Student: The target is the tellurite resistance protein TerB from Stackebrandtia albiflava.

Target sequence: MIDLPLTRALVELVLFIDQSDEEVVDPDAAANCMHSLAGGFDRLDGQQRVEIAELLRVVASEQRDASSRRRVNDLVHELGLSA

Starting binder, a nanobody: QVQLVESGGGPVEAGGSLRLSCAASGRNPDIQYMAWFRQAPGKEREFLSVLRLLSDTTSIADSVKGRFTMSRDPAKITVYLQMNGLKPEDTAVYYCAAASFLLRFVIGRPSAYRDWGQGTQVTVSS

Computed backbone of the complex, before any changes:
Amino acid sequence: MIDLPLTRALVELVLFIDQSDEEVVDPDAAANCMHSLAGGFDRLDGQQRVEIAELLRVVASEQRDASSRRRVNDLVHELGLSA
Amino acid sequence: QVQLVESGGGPVEAGGSLRLSCAASGRNPDIQYMAWFRQAPGKEREFLSVLRLLSDTTSIADSVKGRFTMSRDPAKITVYLQMNGLKPEDTAVYYCAAASFLLRFVIGRPSAYRDWGQGTQVTVSS
């Protein structure tokens, strides 16, 4: 079962990379890493997708600034979880 | 399985205009971003513009800002590139690309986009 602490850790890594620049993270490596992440989510079944989507929305509500909150909510759509 | 089909390319005289179209076909519920790139002979693919479908926000490369405008049809997953004031150096194959997930600092990288069209040739004569 995917839980809230694990989802928070994932979001922290995604936000770190998203807020980076090419001096910190190679752009092509970052793009490939995110494709691998998305590919992992494509393997989830329907119930798992509902569970992760809800956890991501909870983590979004925990973000202190509006831009991070919006970015995490956007992940629900970008990872194909919004249905 | 997303298929992207570009159209609207062709020959045009310098100073002229063209509007390119890219239509997404098949099942594509996960497309969130559509972009235009071009590749001139002997050069690497160059980022031109990207549009986020959910918000209609766009980003345009400085090299074409003021001359090229990206837009979309709100009724379907089709995007356009309006190209004005065309120059011989705009001669290239123009590609449409799509992604579901896109980091801000990688929008100009071809590797950030999973789906690509076959391209449409634009030839600007002087």

Every gain, loss or neutral result discussed here is a computed estimate, as are the structures themselves; none is a measurement.

The first candidate carries F105→R, in the nanobody's third binding loop (CDR3). What does F105 do, and what follows from the change?

Tutor: Numbers run straight along each chain. The binder's F105 lies against the target's S20, D21, V25, P27 and A30, a largely nonpolar patch with an acidic edge. With arginine there, the modelled interface deteriorates sharply, and the incumbent stays. The model finds no clear placement for the candidate, so there are no new contacts to read. A likely reason is that a long, charged side chain is a poor substitute for an aromatic ring against V25, P27 and A30, even with D21 nearby.

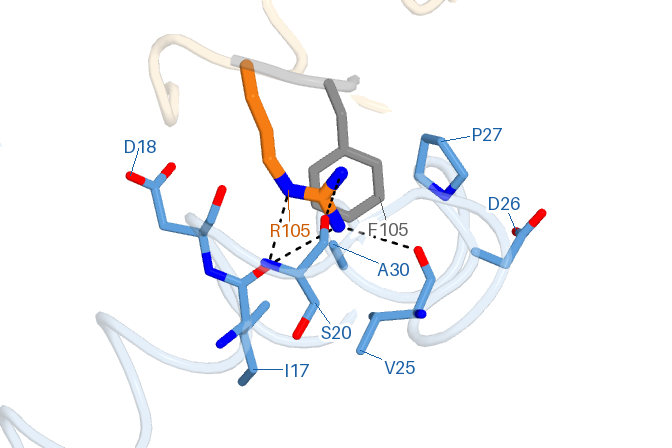
Binder change F105→R, with the old side chain in gray, the new one in orange and target residues including V25, P27 and A30 in blue. Only one of the repeated predictions is pictured each time, with dashes for its possible hydrogen bonds; a bond that most other predictions lack is treated as absent in the text.

Student: Next is N28→T/L54→I/R114→D, one change in each binding loop. What do the old residues touch?

Tutor: N28, in CDR1, has no lasting target contact. L54, in CDR2, rests on the target's H77. R114, late in CDR3, only grazes H35, A38, G39 and D42. The modelled interface deteriorates plainly, so the incumbent is unchanged. The binding pose is uncertain, and the three changes can't be separated here. L54 has the firmest contact of the three, which makes it a suspect but no more.

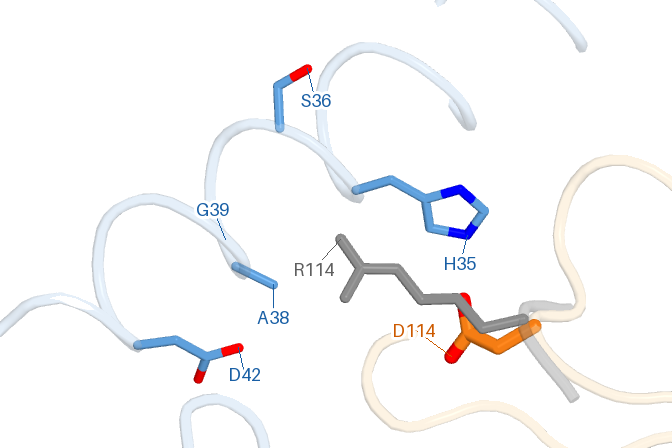
Binder change R114→D, near target residues H35, A38, G39 and D42.

Student: The next candidate is S111→K/R114→D, both in CDR3. R114 we have met; what about S111?

Tutor: S111 hydrogen-bonds to the target's D28, and its backbone hydrogen-bonds to H35. For this pair the modelled interface stays level, and the incumbent remains. K111 lies against D28 and retains the backbone bond to H35, while D114 touches H35 only lightly. Lysine's positive charge probably suits acidic D28, which may make up for the lost serine bond. The result also hints that R114→D isn't what hurt the previous candidate, unless S111→K is compensating for it.

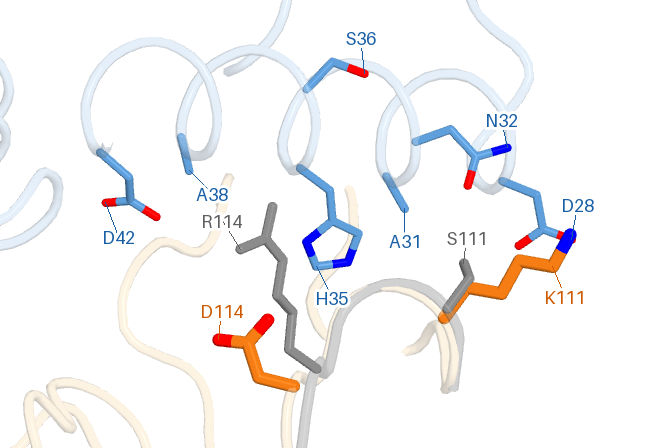
Binder changes S111→K and R114→D, near target residues D28, H35 and A38.

Student: Now L103→I/Y113→V, again in CDR3. Isoleucine is the same size as leucine, so what is at stake?

Tutor: L103 sits among the target's D18, A30 and M34, near the middle of the contact area. Y113 only brushes H35. The modelled interface deteriorates sharply, and the candidate is dropped. It has no dependable pose. Isoleucine is as greasy as leucine but branches closer to the backbone, so shape may matter at 103. Y113→V came along too, and its share is unknown.

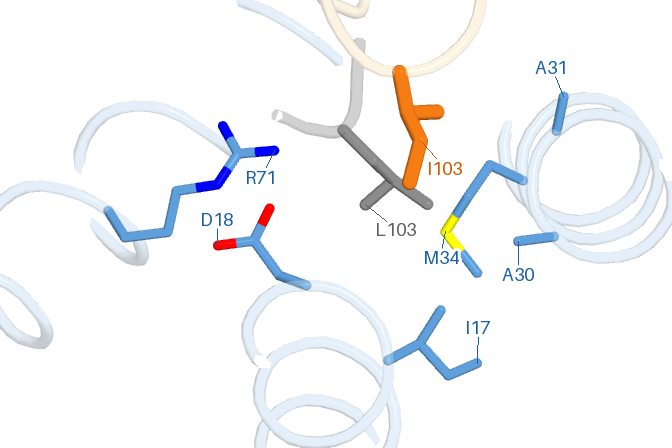
Binder change L103→I, laid onto the earlier design's pose, near target residues D18, A30 and M34.

Student: What about F101→S/L102→I, two neighbors in CDR3?

Tutor: F101 covers the target's M34, L75, E78 and L79. L102 contributes a backbone hydrogen bond to R71. Here too the modelled interface deteriorates by a wide margin, and the incumbent holds its place. No contacts can be trusted for the new pair. The likeliest reason is that small, polar serine gives up the broad nonpolar cover that F101 provides, though L102→I can't be cleared.

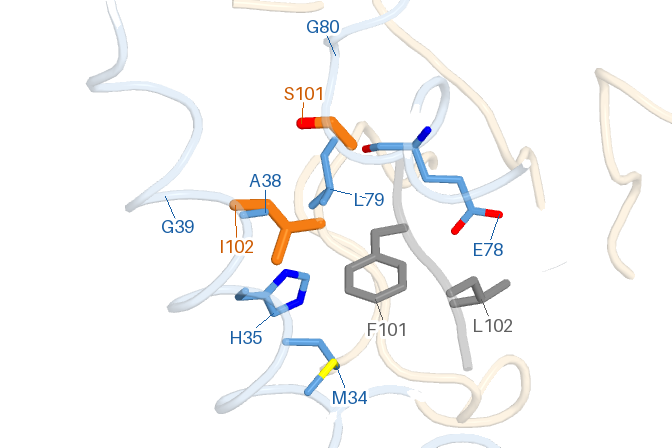
Binder changes F101→S and L102→I, laid onto the earlier design's pose, near target residues M34, E78 and L79.

Student: The next candidate combines Y33→T/L103→V/R104→K. Y33 is in CDR1 and the others are in CDR3. What are their roles?

Tutor: Y33 both hydrogen-bonds to and lies against the target's E78. L103 has the D18, A30 and M34 contacts described above, and R104 forms a salt bridge with D18. The modelled interface deteriorates heavily, so nothing is carried forward. The pose is again unreliable. Lysine preserves the positive charge at 104, but threonine loses tyrosine's ring and valine is smaller than leucine. Which loss matters most is open.

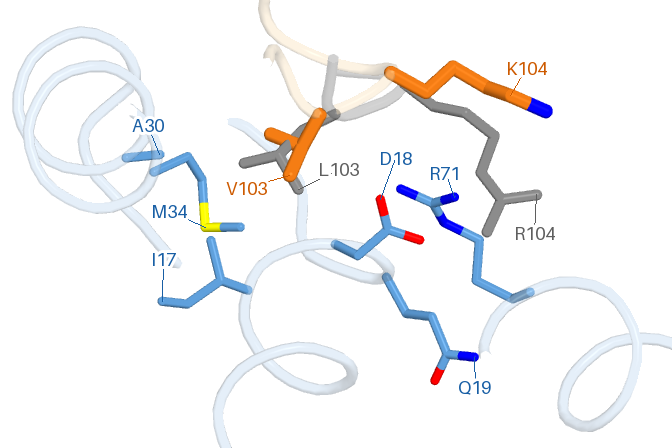
Binder changes L103→V and R104→K, near target residues D18, A30 and M34.

Student: Then S100→I/A112→I puts two larger, greasier residues into CDR3. What was there before?

Tutor: Very little contact: S100 grazes the target's E78, and A112 grazes A31 and H35. The modelled interface is essentially unmoved, and the incumbent stays. I112 now rests on A31, and I100 lightly meets A38 and E78, but F101 loses its contact with L75. The small gains and that loss may simply cancel.

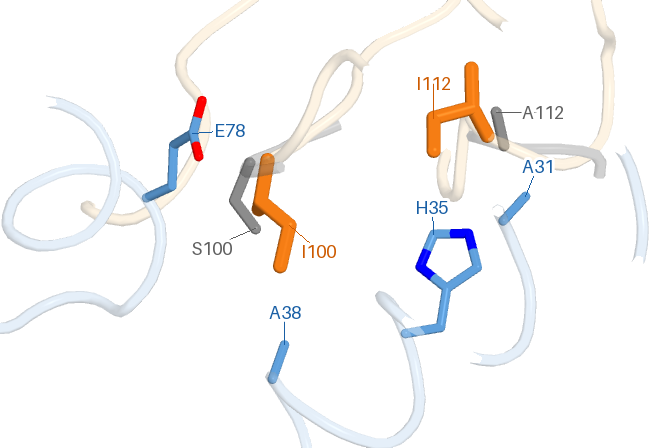
Binder changes S100→I and A112→I, near target residues A31, H35, A38 and E78.

Student: Next comes a single change in CDR2, R52→G. Doesn't that remove a charge pair?

Tutor: It does: R52 forms a salt bridge with the target's D74, and glycine has no side chain to replace it. Even so, the modelled interface neither improves nor deteriorates noticeably, and the incumbent is retained. G52 has no lasting target contact. The inference is that this salt bridge adds little to predicted binding, perhaps because freeing both charges from water costs about as much as pairing them returns.

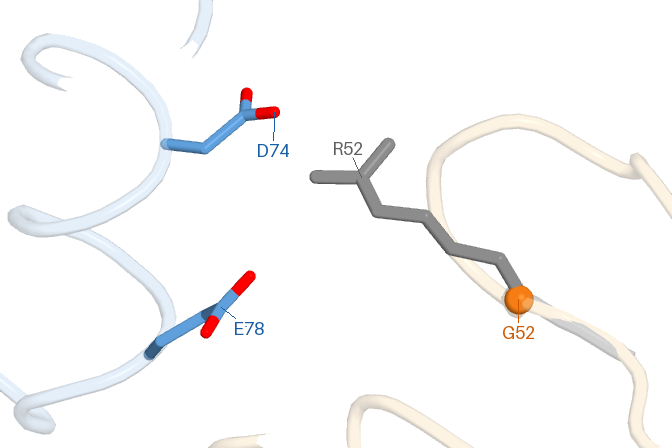
Binder change R52→G, near target residues D74 and E78.

Student: Another single change, D30→N, swaps an acid for its neutral amide in CDR1. What does D30 touch?

Tutor: Only G80 of the target, and lightly. With asparagine the modelled interface improves strongly, so this candidate becomes the incumbent and N30 is carried forward. N30's side chain hydrogen-bonds to the backbone of H77 and E78, although F105 loses its contact with V25. A plausible reason is that removing a negative charge close to acidic E78 ends a repulsion and lets the side chain settle there.

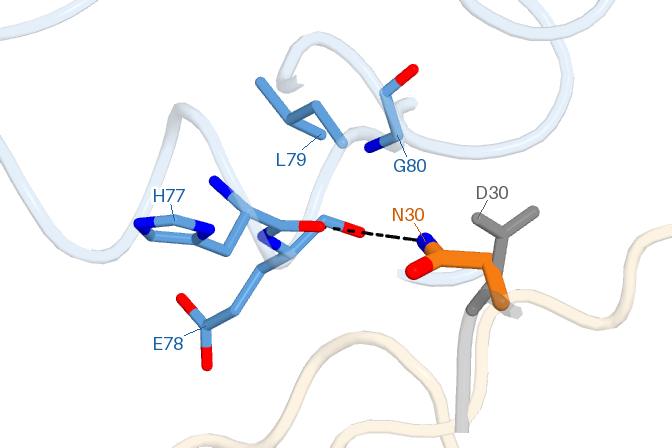
Binder change D30→N, near target residues H77, E78 and G80.

Student: From that incumbent, the next candidate is S100→R/F101→D. What do those two residues do now?

Tutor: S100's side chain now hydrogen-bonds to the backbone of the target's E78, and F101 covers M34, L37, L75, E78 and L79. The modelled interface deteriorates sharply, leaving the incumbent as it was. There is no settled pose to interpret. Aspartate would put a negative charge among nonpolar residues and beside E78, a likely problem, but the effect of S100→R isn't isolated.

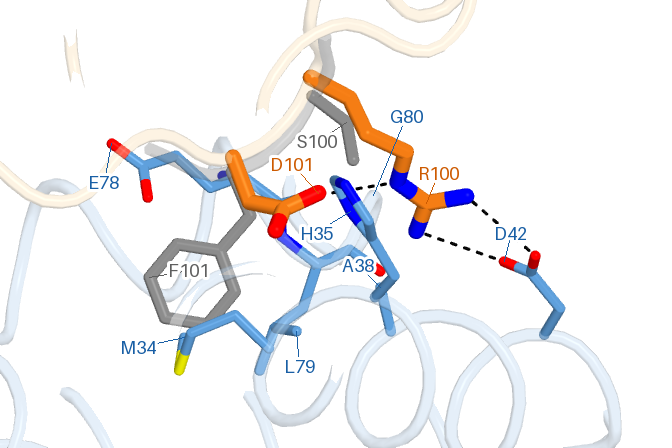
Binder changes S100→R and F101→D, near target residues M34, E78 and L79.

Student: What about L54→V/F101→Y, where both replacements are closer relatives of the originals?

Tutor: L54 rests on the target's H77, and F101 has the broad contacts just listed. The modelled interface deteriorates plainly, and neither change is adopted. V54 loses lasting contact with the target. Y101 gains a hydrogen bond to H35 but gives up L37, L75 and L79. Probably the new polar bond doesn't repay the lost nonpolar contact, though the two positions changed together.

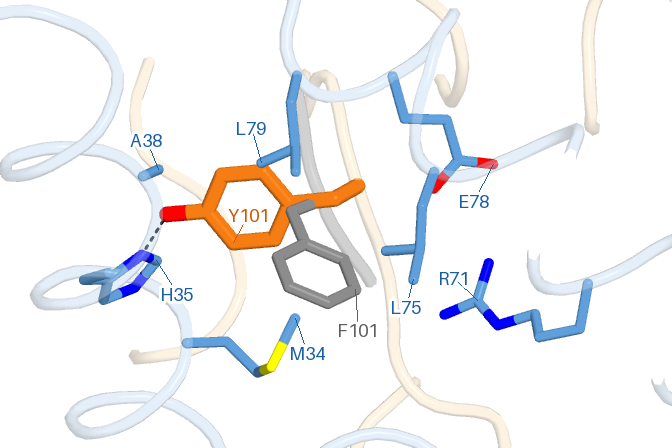
Binder change F101→Y, near target residues M34, H35, L75 and L79.

Student: Now P29→F/Q32→S/F105→L, two changes in CDR1 and one in CDR3. Where do the old residues sit?

Tutor: P29 has no lasting target contact, Q32 lies on H77 and E78, and F105 meets S20, D21, E22, P27 and A30. The modelled interface improves clearly, and all three changes join the incumbent. L105 touches S20, V25, P27 and A30, S32 only skims H77 and E78, and F29 makes no lasting contact. N30 now bonds to H77's side chain rather than E78's backbone. Leucine keeps position 105 nonpolar, which fits the patch, but the credit can't be divided among the three.

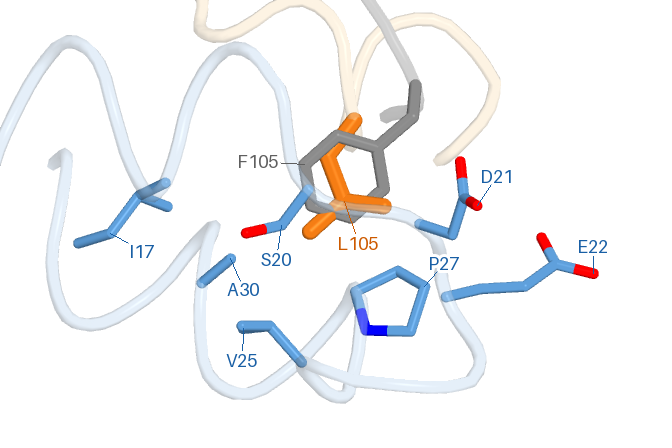
Binder change F105→L, near target residues S20, V25, P27 and A30.

Student: The next candidate is R109→L/A112→G, both in CDR3. Is R109 paired with anything?

Tutor: Yes, it forms a salt bridge with the target's D28 and also lies on P27. A112 skims M34 and H35. The modelled interface improves clearly again, so L109 and G112 are carried forward. L109 stays on P27 without the salt bridge, and G112 touches the same residues as before. Leucine may suit P27 without the cost of drying out a charge, but the pair was tested only together.

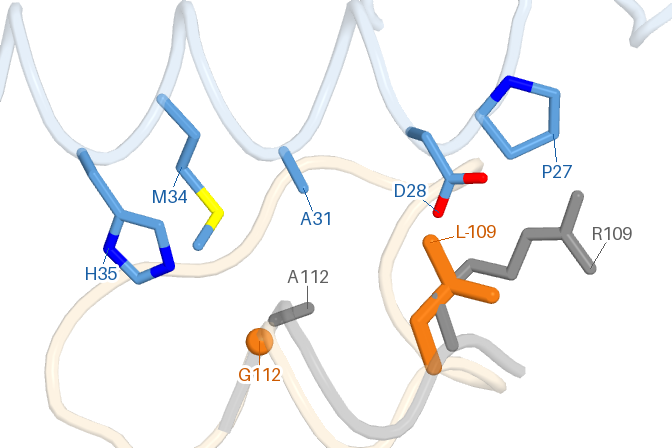
Binder changes R109→L and A112→G, near target residues P27, D28, M34 and H35.

Student: F101→L/V106→A/L109→R would return arginine to 109. What do the current residues contact?

Tutor: F101 covers M34, L37, L75, E78 and L79; V106 lies on A30, A31 and M34; L109 lies on P27. The modelled interface deteriorates plainly, and the incumbent is kept. R109 regains its salt bridge with D28, but L101 loses L37 and L75, and A106 has only light contact with P27 and A31. Lost nonpolar contact is the likely cause, with no single change identified.

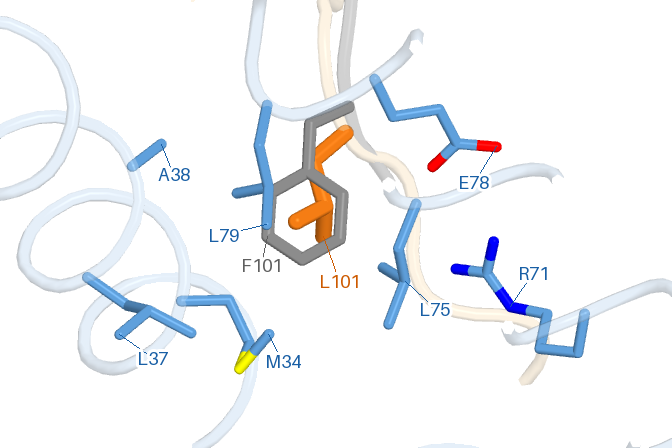
Binder change F101→L, near target residues M34, L37, L75 and L79.

Student: Next, S32→R/L54→S/F101→Y touches all three loops. What is in place beforehand?

Tutor: S32 lies on the target's E78, L54 on D74 and H77, and F101 on its usual nonpolar group. The modelled interface deteriorates sharply, and the incumbent stands. The pose is unclear. Serine at 54 gives up leucine's nonpolar bulk, a reasonable suspect, while arginine near R71 could add repulsion. Neither idea is tested separately.

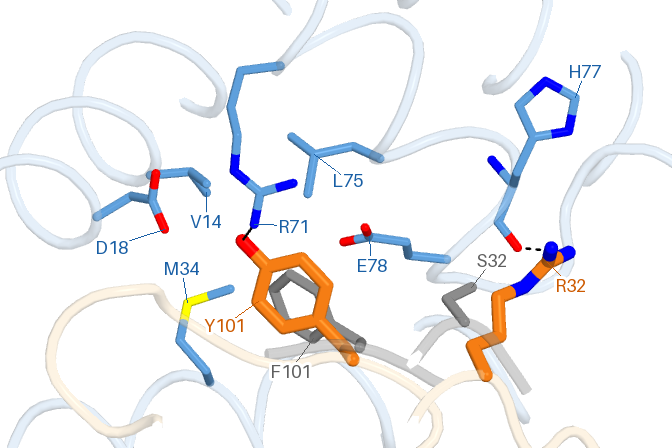
Binder changes S32→R and F101→Y, near target residues M34, R71, H77 and E78.

Student: Then F101→L is tried alone. How does it compare?

Tutor: F101 starts with M34, L37, L75, E78 and L79. The modelled interface holds level, and the incumbent keeps its phenylalanine. L101 retains M34 and E78, while R52 regains its salt bridge with D74 and L109 reaches D28. Leucine is probably nonpolar enough to serve here. This also suggests that the earlier trio's decline needs V106→A, L109→R or a combined effect.

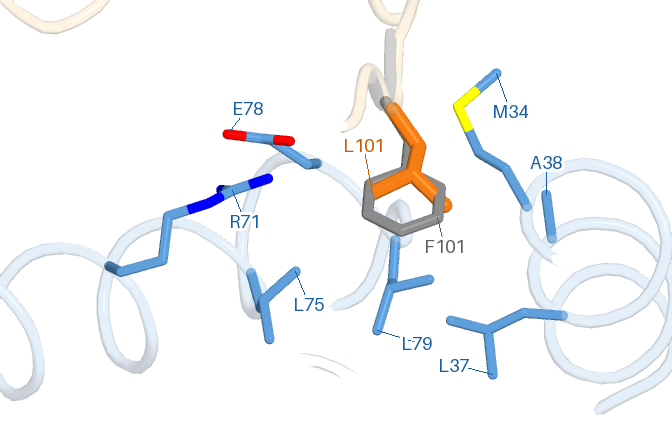
Binder change F101→L, near target residues M34, L37, E78 and L79.

Student: What about A99→D, at the start of CDR3?

Tutor: A99 has no lasting target contact. The modelled interface deteriorates sharply, and alanine stays. D99 does hydrogen-bond to H35, but S111's backbone bond to H35 disappears and R104 no longer lies against D18. The contacts don't fully explain so large a drop; the new negative charge may disturb the loop itself.

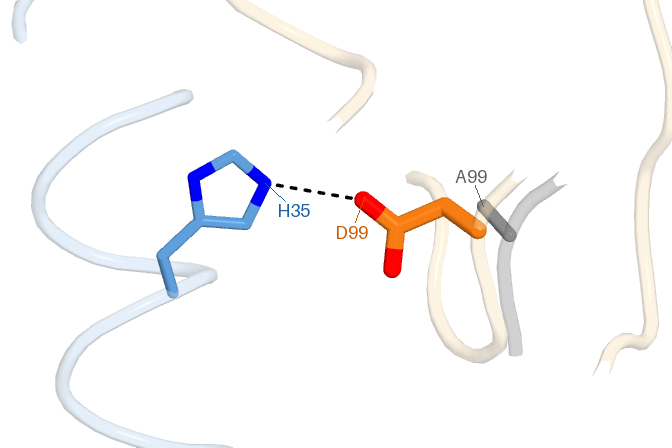
Binder change A99→D, near target residue H35.

Student: The last candidate is F101→L/L102→N/V106→A. What does L102 add at this stage?

Tutor: L102 lies on M34, and its backbone hydrogen-bonds to R71; F101 and V106 have the contacts given earlier. The modelled interface deteriorates sharply, and the incumbent is final. N102's backbone bonds to both R71 and E78, but its contact with M34 is gone, and A106 is again loosely placed. Since F101→L alone is neutral, suspicion falls on polar N102, smaller A106 or the combination.

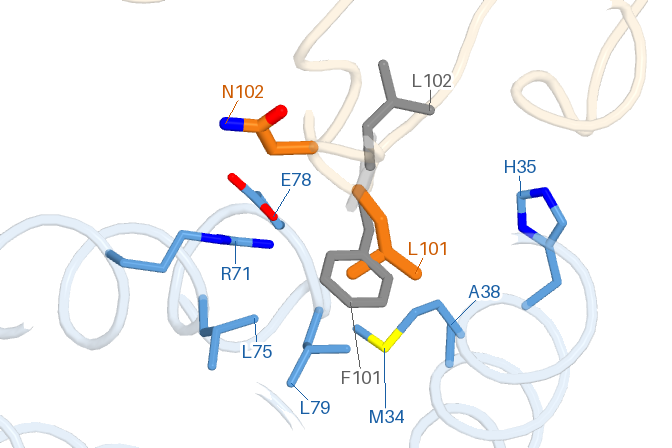
Binder changes F101→L and L102→N, near target residues M34, R71, L75 and E78.

Student: So which design comes out best?

Tutor: The one carrying D30→N, P29→F/Q32→S/F105→L and R109→L/A112→G, whose modelled interface is far better than the starting one.

Final design: QVQLVESGGGPVEAGGSLRLSCAASGRNFNISYMAWFRQAPGKEREFLSVLRLLSDTTSIADSVKGRFTMSRDPAKITVYLQMNGLKPEDTAVYYCAAASFLLRLVIGLPSGYRDWGQGTQVTVSS

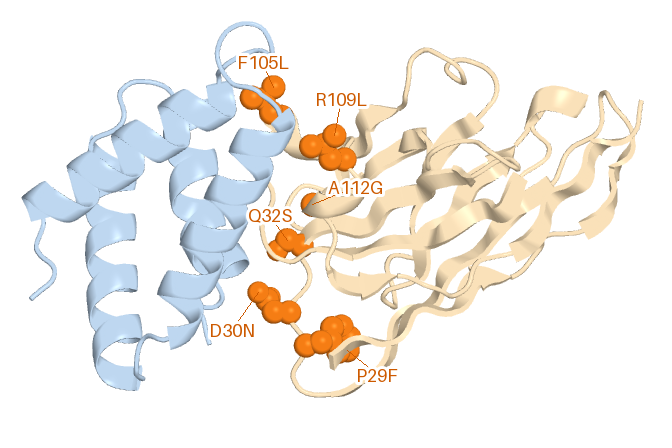
The whole final complex, with the target in pale blue, the binder in pale orange and the side chains that differ from the start as orange spheres.

Student: What does this target want from a binder?

Tutor: The predictions favor a nonpolar CDR3 centered on M34. Position 101 accepts phenylalanine or leucine; serine, aspartate and tyrosine all appear in weaker candidates, though always with other changes. Position 103 seems to prefer leucine over isoleucine or valine, with the same caveat. Leucine at 102 and valine at 106 look worth keeping. Position 105 needs a nonpolar residue against V25, P27 and A30: arginine alone is sharply worse.

In CDR1, asparagine at 30 is the clearest single gain, bonding near H77 and E78, where an acid fits poorly. Y33 also meets E78, but its value isn't isolated. In CDR2, leucine at 54 covers H77, and every candidate that replaces it declines, always in company.

Salt bridges deserve less faith than they invite: losing R52's costs nothing noticeable, and R109's goes missing in a candidate that improves. Avoid a negative charge at 99, and avoid trading nonpolar contact for a lone polar bond.